Scientist: How does a small helical protein grip a surface made mostly of oily side chains, with only a few charged groups to orient it? The site is on 3-demethoxyubiquinol 3-hydroxylase from Pseudomonas paraeruginosa.

The target sequence is: MSADRHYSPIDRFLLQADSALRTLLPFSGQPARPSPAIVEPDGELSEEDTRHIAGLMRINHTGEVCAQALYQGQSLTARLPEVREAMEEAAEEEIDHLAWCEQRIRQLGSRPSVLNPIFYGLSFGVGAAAGLVSDRVSLGFVAATEDQVCKHLDEHLAQIPQEDRKSRAILEQMRVDEEQHSSNALAAGGLRFPAPVKLGMSLLAKVMTKSTYRI

The starting design, a 64-residue minibinder, is: DEARREGEELLKEFETVKAILTSFARDLIENMGDGGEEKDEELVATLIVIAAFSFAHPQIKAAL

Colleague: The binder lays two helices against that largely helical surface. Every structure and outcome here is a computational prediction, and none comes from an assay. All mutations are in the binder, and residues numbered above 100 belong to the target. Each variant is compared with the current lead, initially the starting design.

Scientist: The first round changes phenylalanine 55 to methionine, in the second helix, where the ring rests on the target's Leu122. Does that undermine what the design does well?

Colleague: No, it is predicted to keep pace. Methionine also touches Leu122, and the binder's Ala45 picks up Phe141. Either nonpolar side chain seems adequate here, and the starting design remains the lead.

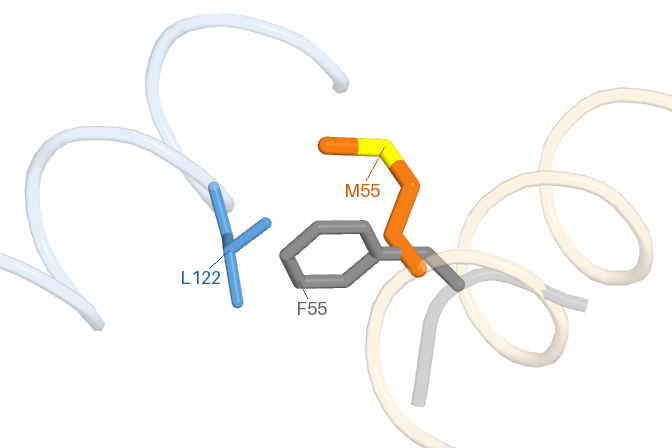
Phenylalanine 55 to methionine beside Leu122, with the old side chain gray, the new one orange and the target's residue blue. In every panel, a dashed line is a polar contact in that particular model; the text counts only contacts that most of the models share.

Scientist: Next is aspartate 40 to arginine, at a second-helix position with no steady target contact. Does binding rise?

Colleague: Yes, predicted binding rises sharply, and Arg40 is carried forward. It has no lasting contact either, but Ala45 gains Phe141 and Ile48 gains Ala130. Reversing a charge in this acidic stretch may ease repulsion within the binder, though the contacts alone don't explain so large a gain.

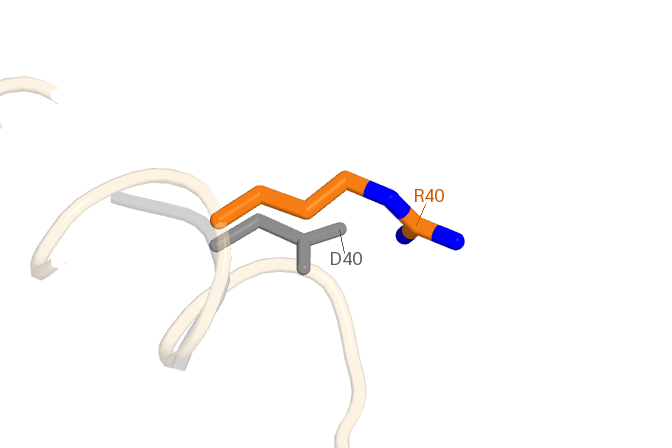
Aspartate 40 to arginine, with no target residue close enough to draw.

Scientist: In the first helix, Phe24 lies against Pro194 and Pro196. With phenylalanine 24 to aspartate, does the binder retain less affinity?

Colleague: Yes, far less in the prediction, so Phe24 stays. The variant cannot be placed reliably on the target. Proline rings offer an aromatic side chain a good nonpolar surface, which a short, charged carboxylate probably cannot use.

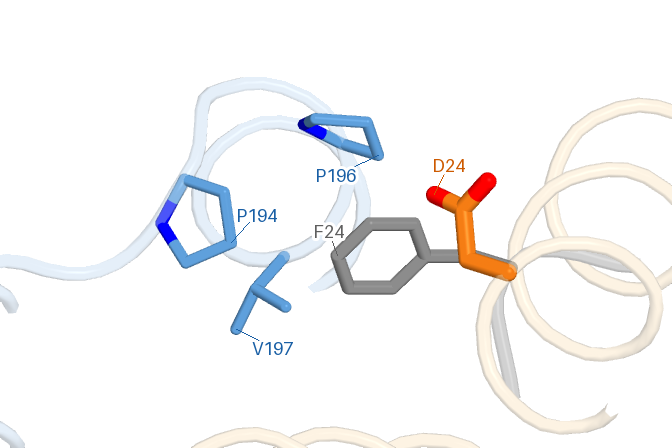
Phenylalanine 24 to aspartate, with the target's Pro194, Pro196 and Val197.

Scientist: Phe53, in the second helix, covers Gly200, Leu203 and Leu204. Is phenylalanine 53 to leucine predicted to give stronger binding?

Colleague: Yes, it appears to bind more strongly and becomes the current lead. Leucine keeps Leu203 and Leu204 while giving up Gly200. A smaller, branched side chain may fit those two leucines more comfortably than a rigid ring does.

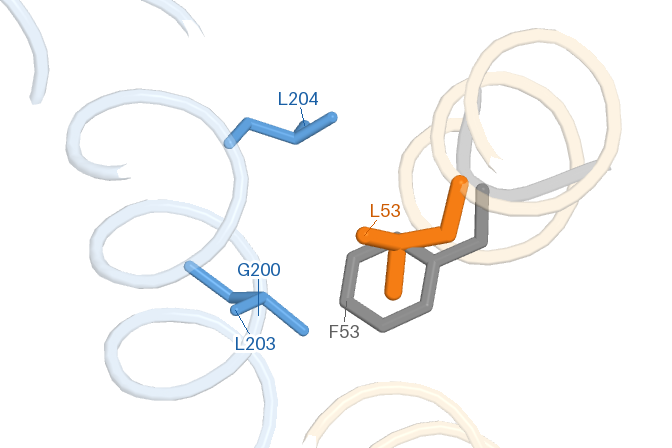
Phenylalanine 53 to leucine, with the target's Gly200, Leu203 and Leu204.

Scientist: Val17, in the first helix, meets Leu199 and Leu203. Is binding enhanced by valine 17 to tryptophan?

Colleague: No, computed binding is greatly diminished, and valine stays. Tryptophan touches the same leucines, so lost partners don't explain it. Its bulky indole may hold the helix away from the surface.

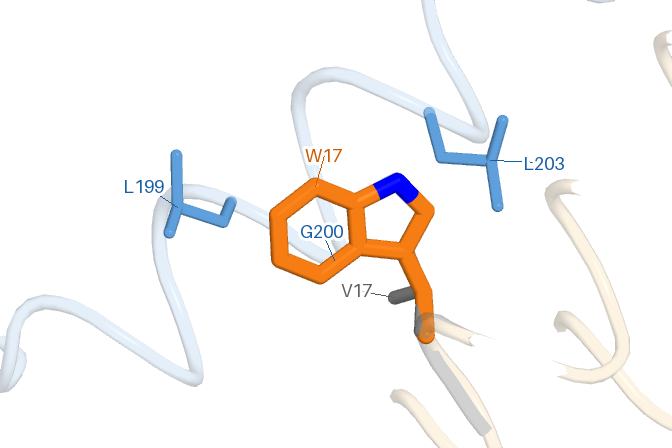
Valine 17 to tryptophan, with the target's Leu199, Gly200 and Leu203.

Scientist: Ile48, in the second helix, sits against Val126, Ala129, Ala130 and Phe141. Tell me whether isoleucine 48 to tyrosine improves affinity.

Colleague: No, predicted affinity drops, so the lead is unchanged. Tyrosine still touches Val126 and Phe141 and hydrogen bonds to the Val126 backbone. However, it loses both alanines, and the binder's Ala45 and Val49 lose Phe141. The hydrogen bond probably cannot repay the disturbed packing.

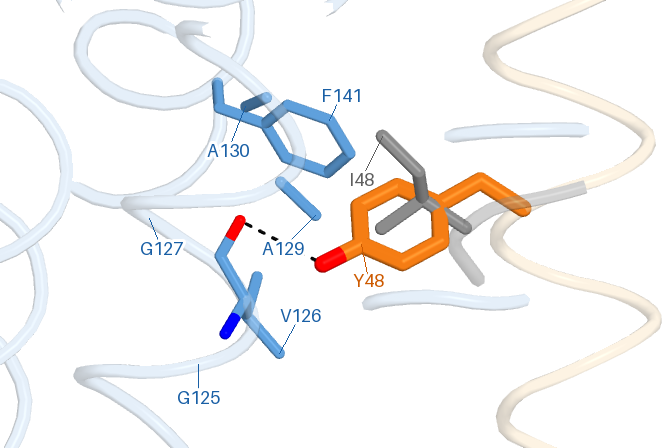
Isoleucine 48 to tyrosine, with target residues including Val126, Ala129, Ala130 and Phe141.

Scientist: One helical turn earlier, Val44 touches Val133. Does valine 44 to leucine undermine the current lead?

Colleague: No, it keeps pace in the prediction, and the lead keeps valine. Leucine also meets Val133, and the binder's Glu38 gains a salt bridge to Arg136 without evident benefit. The position seems to accept either aliphatic side chain.

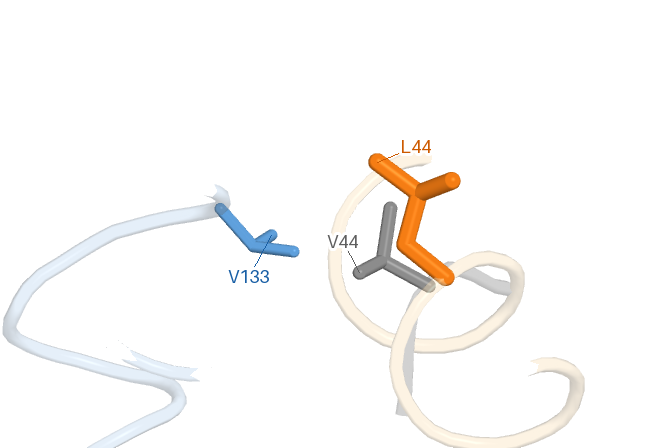
Valine 44 to leucine beside the target's Val133.

Scientist: Leu21, in the first helix, leans on Pro196. Does binding rise after leucine 21 to isoleucine?

Colleague: No, modelled binding stays flat, and the mutation is set aside. Isoleucine keeps Pro196, while the binder's Thr46 gains Val197. The two isomers presumably do much the same job.

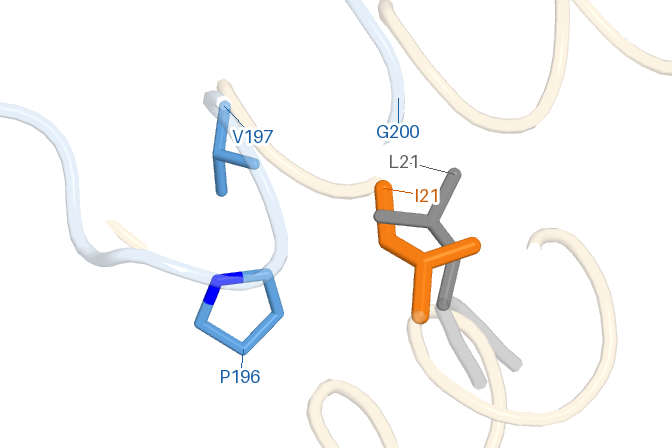
Leucine 21 to isoleucine, with the target's Pro196, Val197 and Gly200.

Scientist: At that same contact with Pro196, does leucine 21 to threonine leave less affinity?

Colleague: No, the variant is expected to retain about the same, and Leu21 stays. The smaller, more polar threonine only grazes Pro196, which suggests that this particular contact contributes little.

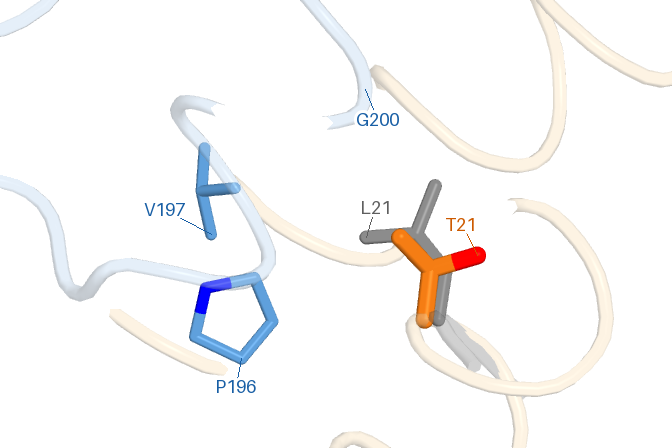
Leucine 21 to threonine, with the target's Pro196, Val197 and Gly200.

Scientist: Phe14, also in the first helix, spans Leu203 and Val207. Is phenylalanine 14 to isoleucine predicted to strengthen binding?

Colleague: Yes, this variant appears to bind more strongly and takes the lead. Isoleucine touches only Leu203, while the binder's Val49 gains Met201. Removing the ring may let the helices settle more favorably, despite this position losing Val207.

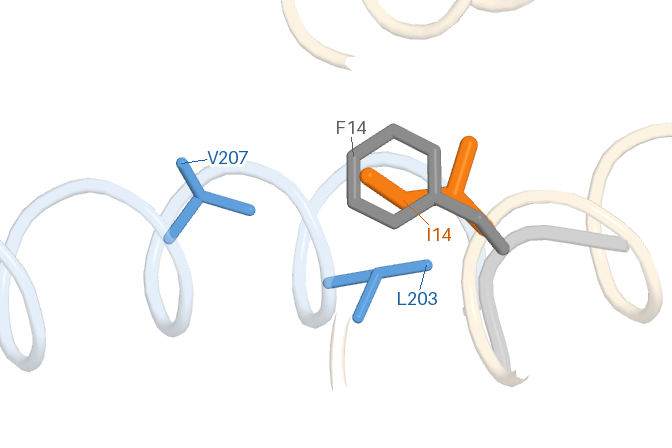
Phenylalanine 14 to isoleucine, with the target's Leu203 and Val207.

Scientist: Ala45, within the second helix, tucks against Phe141 and Phe193. Does alanine 45 to proline enhance binding?

Colleague: No, predicted binding is diminished, so alanine stays. Proline keeps both rings and adds Val137, but Glu38 loses Leu191, and Glu41 loses both Val137 and its hydrogen bond to Ser134. Proline lacks the backbone amide hydrogen that a helix uses, so it probably distorts this stretch.

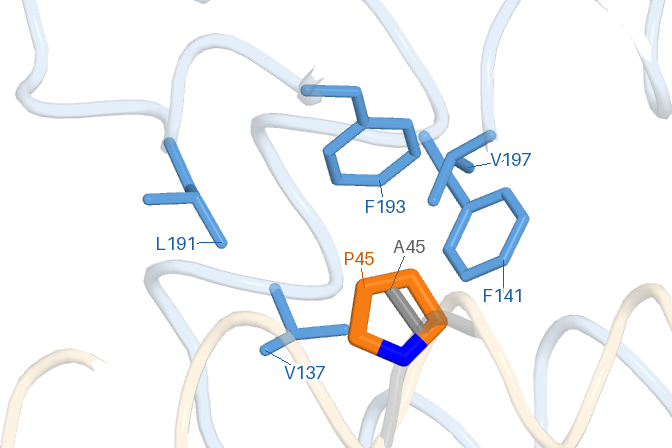
Alanine 45 to proline, with target residues including Val137, Phe141 and Phe193.

Scientist: This round pairs aspartate 1 to serine, at the binder's tip, with alanine 56 to leucine, in the second helix. Neither original residue steadily touches the target. Tell me whether affinity improves.

Colleague: Yes, computed affinity improves, and both are carried forward. Ser1 makes no steady contact, whereas Leu56 reaches Leu122 and Val207, and Phe55 gains Ile118. Leucine plausibly fills a nonpolar gap, but neither mutation is assessed alone, so the gain belongs to the pair.

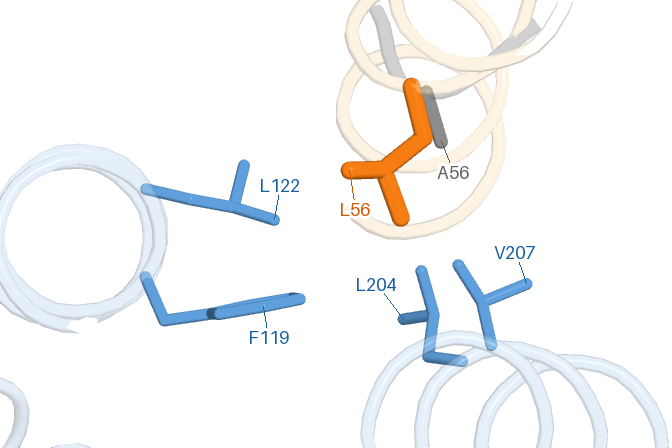
Alanine 56 to leucine, with the target's Phe119, Leu122, Leu204 and Val207.

Scientist: Now take leucine 10 to glutamate with leucine 21 to tryptophan, both in the first helix. Leu10 lies along Lys206 and Lys210, and Leu21 meets Pro196. Does the pair undermine the current lead?

Colleague: Yes, it severely undermines predicted binding and is dropped. No dependable bound arrangement emerges. Glutamate may sit poorly on the lysines' hydrocarbon stems, and tryptophan may crowd its surroundings, but this round cannot separate those effects.

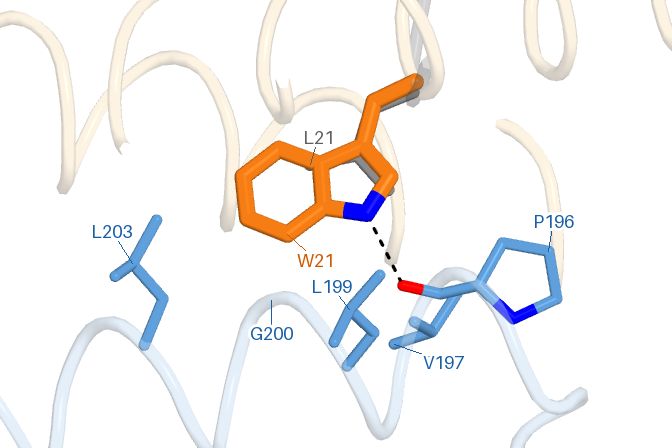
Leucine 21 to tryptophan, with target residues including Pro196, Leu199 and Leu203.

Scientist: Back in the second helix, Leu53 contacts Leu203 and Leu204. Does the binder retain less affinity with leucine 53 to lysine?

Colleague: Yes, it is predicted to retain far less, so leucine stays. The variant's position on the target is uncertain. Both phenylalanine and leucine suit this oily patch better, probably because lysine's charge would have to shed water without finding a partner.

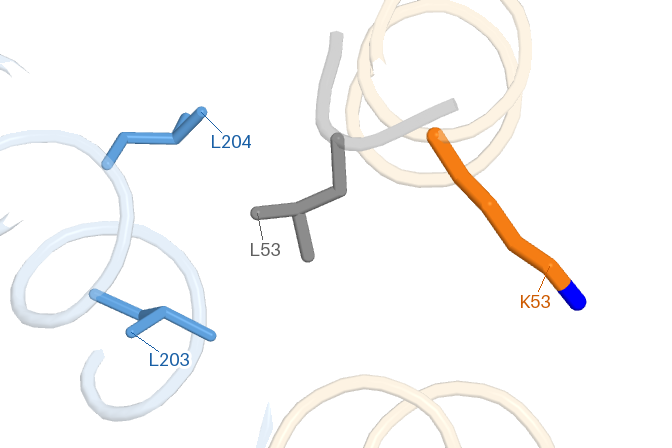
Leucine 53 to lysine, laid onto the earlier design's pose, with the target's Leu203 and Leu204.

Scientist: Consider leucine 10 to glutamate with phenylalanine 55 to methionine. Leu10 touches Lys206 and Lys210, while Phe55 now covers Ile118 and Leu122. Is stronger binding predicted?

Colleague: No, the variant appears to bind more weakly, and neither mutation is kept. Glu10 touches Val207 and forms no salt bridge with either lysine, while Met55 keeps only Leu122. Methionine alone makes little difference in the first round, which casts suspicion on glutamate. But Phe55 now has an Ile118 contact to lose, so both may contribute.

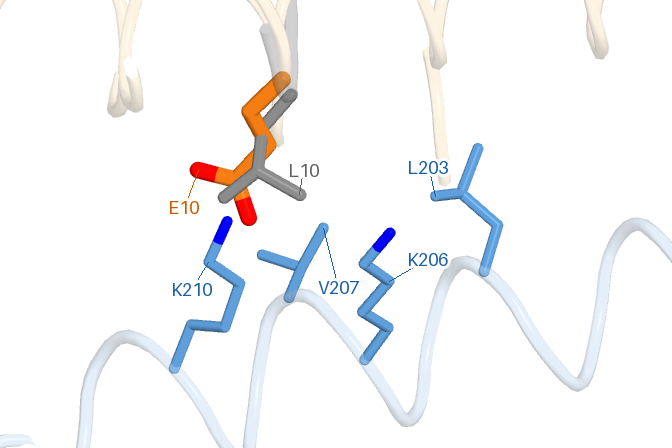
Leucine 10 to glutamate, with the target's Leu203, Lys206, Val207 and Lys210.

Scientist: Lys12 in the first helix and Glu37 in the second have no stable target contacts. Is binding enhanced by lysine 12 to glutamate with glutamate 37 to glutamine?

Colleague: No, modelled binding is essentially unaltered, and the lead stands. Neither replacement engages the target, so these charge changes probably face solvent.

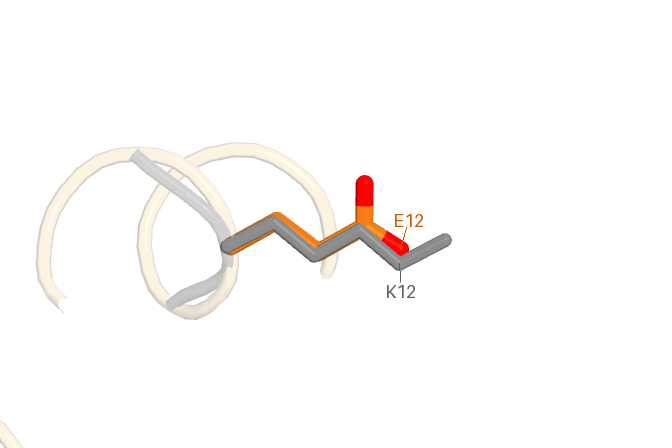
Lysine 12 to glutamate, with no target residue near enough to show.

Scientist: Glu8 and Lys18, in the first helix, also lack steady partners on the target. Tell me whether glutamate 8 to isoleucine with lysine 18 to alanine improves affinity.

Colleague: No, predicted affinity is steady, and neither is adopted. The new residues make no lasting contact either. Added nonpolar surface seems to offer little where it doesn't meet the target.

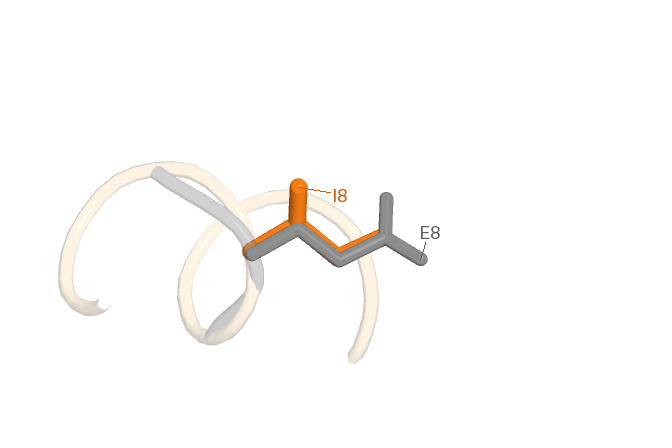
Glutamate 8 to isoleucine, with no target residue within drawing distance.

Scientist: Which design ranks best overall?

Colleague: The one carrying Ser1, Ile14, Arg40, Leu53 and Leu56. It is predicted to bind far better than the start, with a confidently modelled interface.

Its sequence is: SEARREGEELLKEIETVKAILTSFARDLIENMGDGGEEKREELVATLIVIAALSFLHPQIKAAL

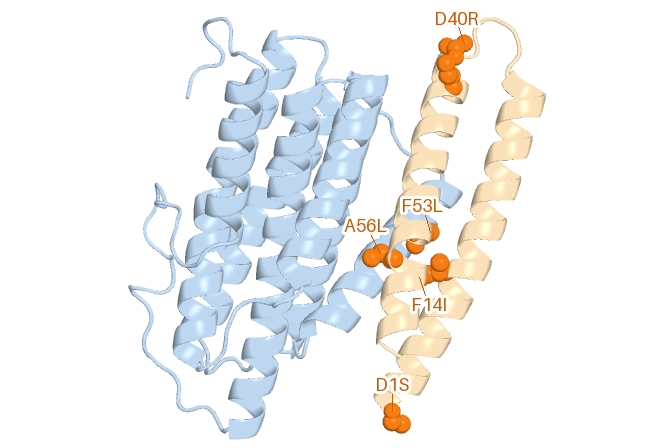
The whole final complex, with the target pale blue, the binder pale orange and side chains that differ from the start as orange spheres.

Scientist: So what does this target want from a binder?

Colleague: The predictions favor a nonpolar face built mainly from modestly sized aliphatic side chains. Ile14, Val17 and Leu53 gather around the target's Leu203, with Leu53 also meeting Leu204. Ala45, Ile48 and Val49 cover Phe141, and Leu56, part of a favorable pair, links Leu122 to Val207. An aromatic ring suits position 24, against the target's prolines, and Leu10 is best left along the lysine stems.

Among the polar contacts, Glu13 pairs with Lys206, and Glu41 with Arg136 and Ser134, although neither glutamate is mutated to test its worth. Arginine is strongly favored over aspartate at 40, even without steady contact. Positions 21 and 44 tolerate modest substitutions.

The predictions argue against a charge in place of the nonpolar residues at 24 or 53, large rings at 17 or 48, and proline at 45. At 14 and 53, they prefer a compact aliphatic side chain to phenylalanine, even though it touches less of the target.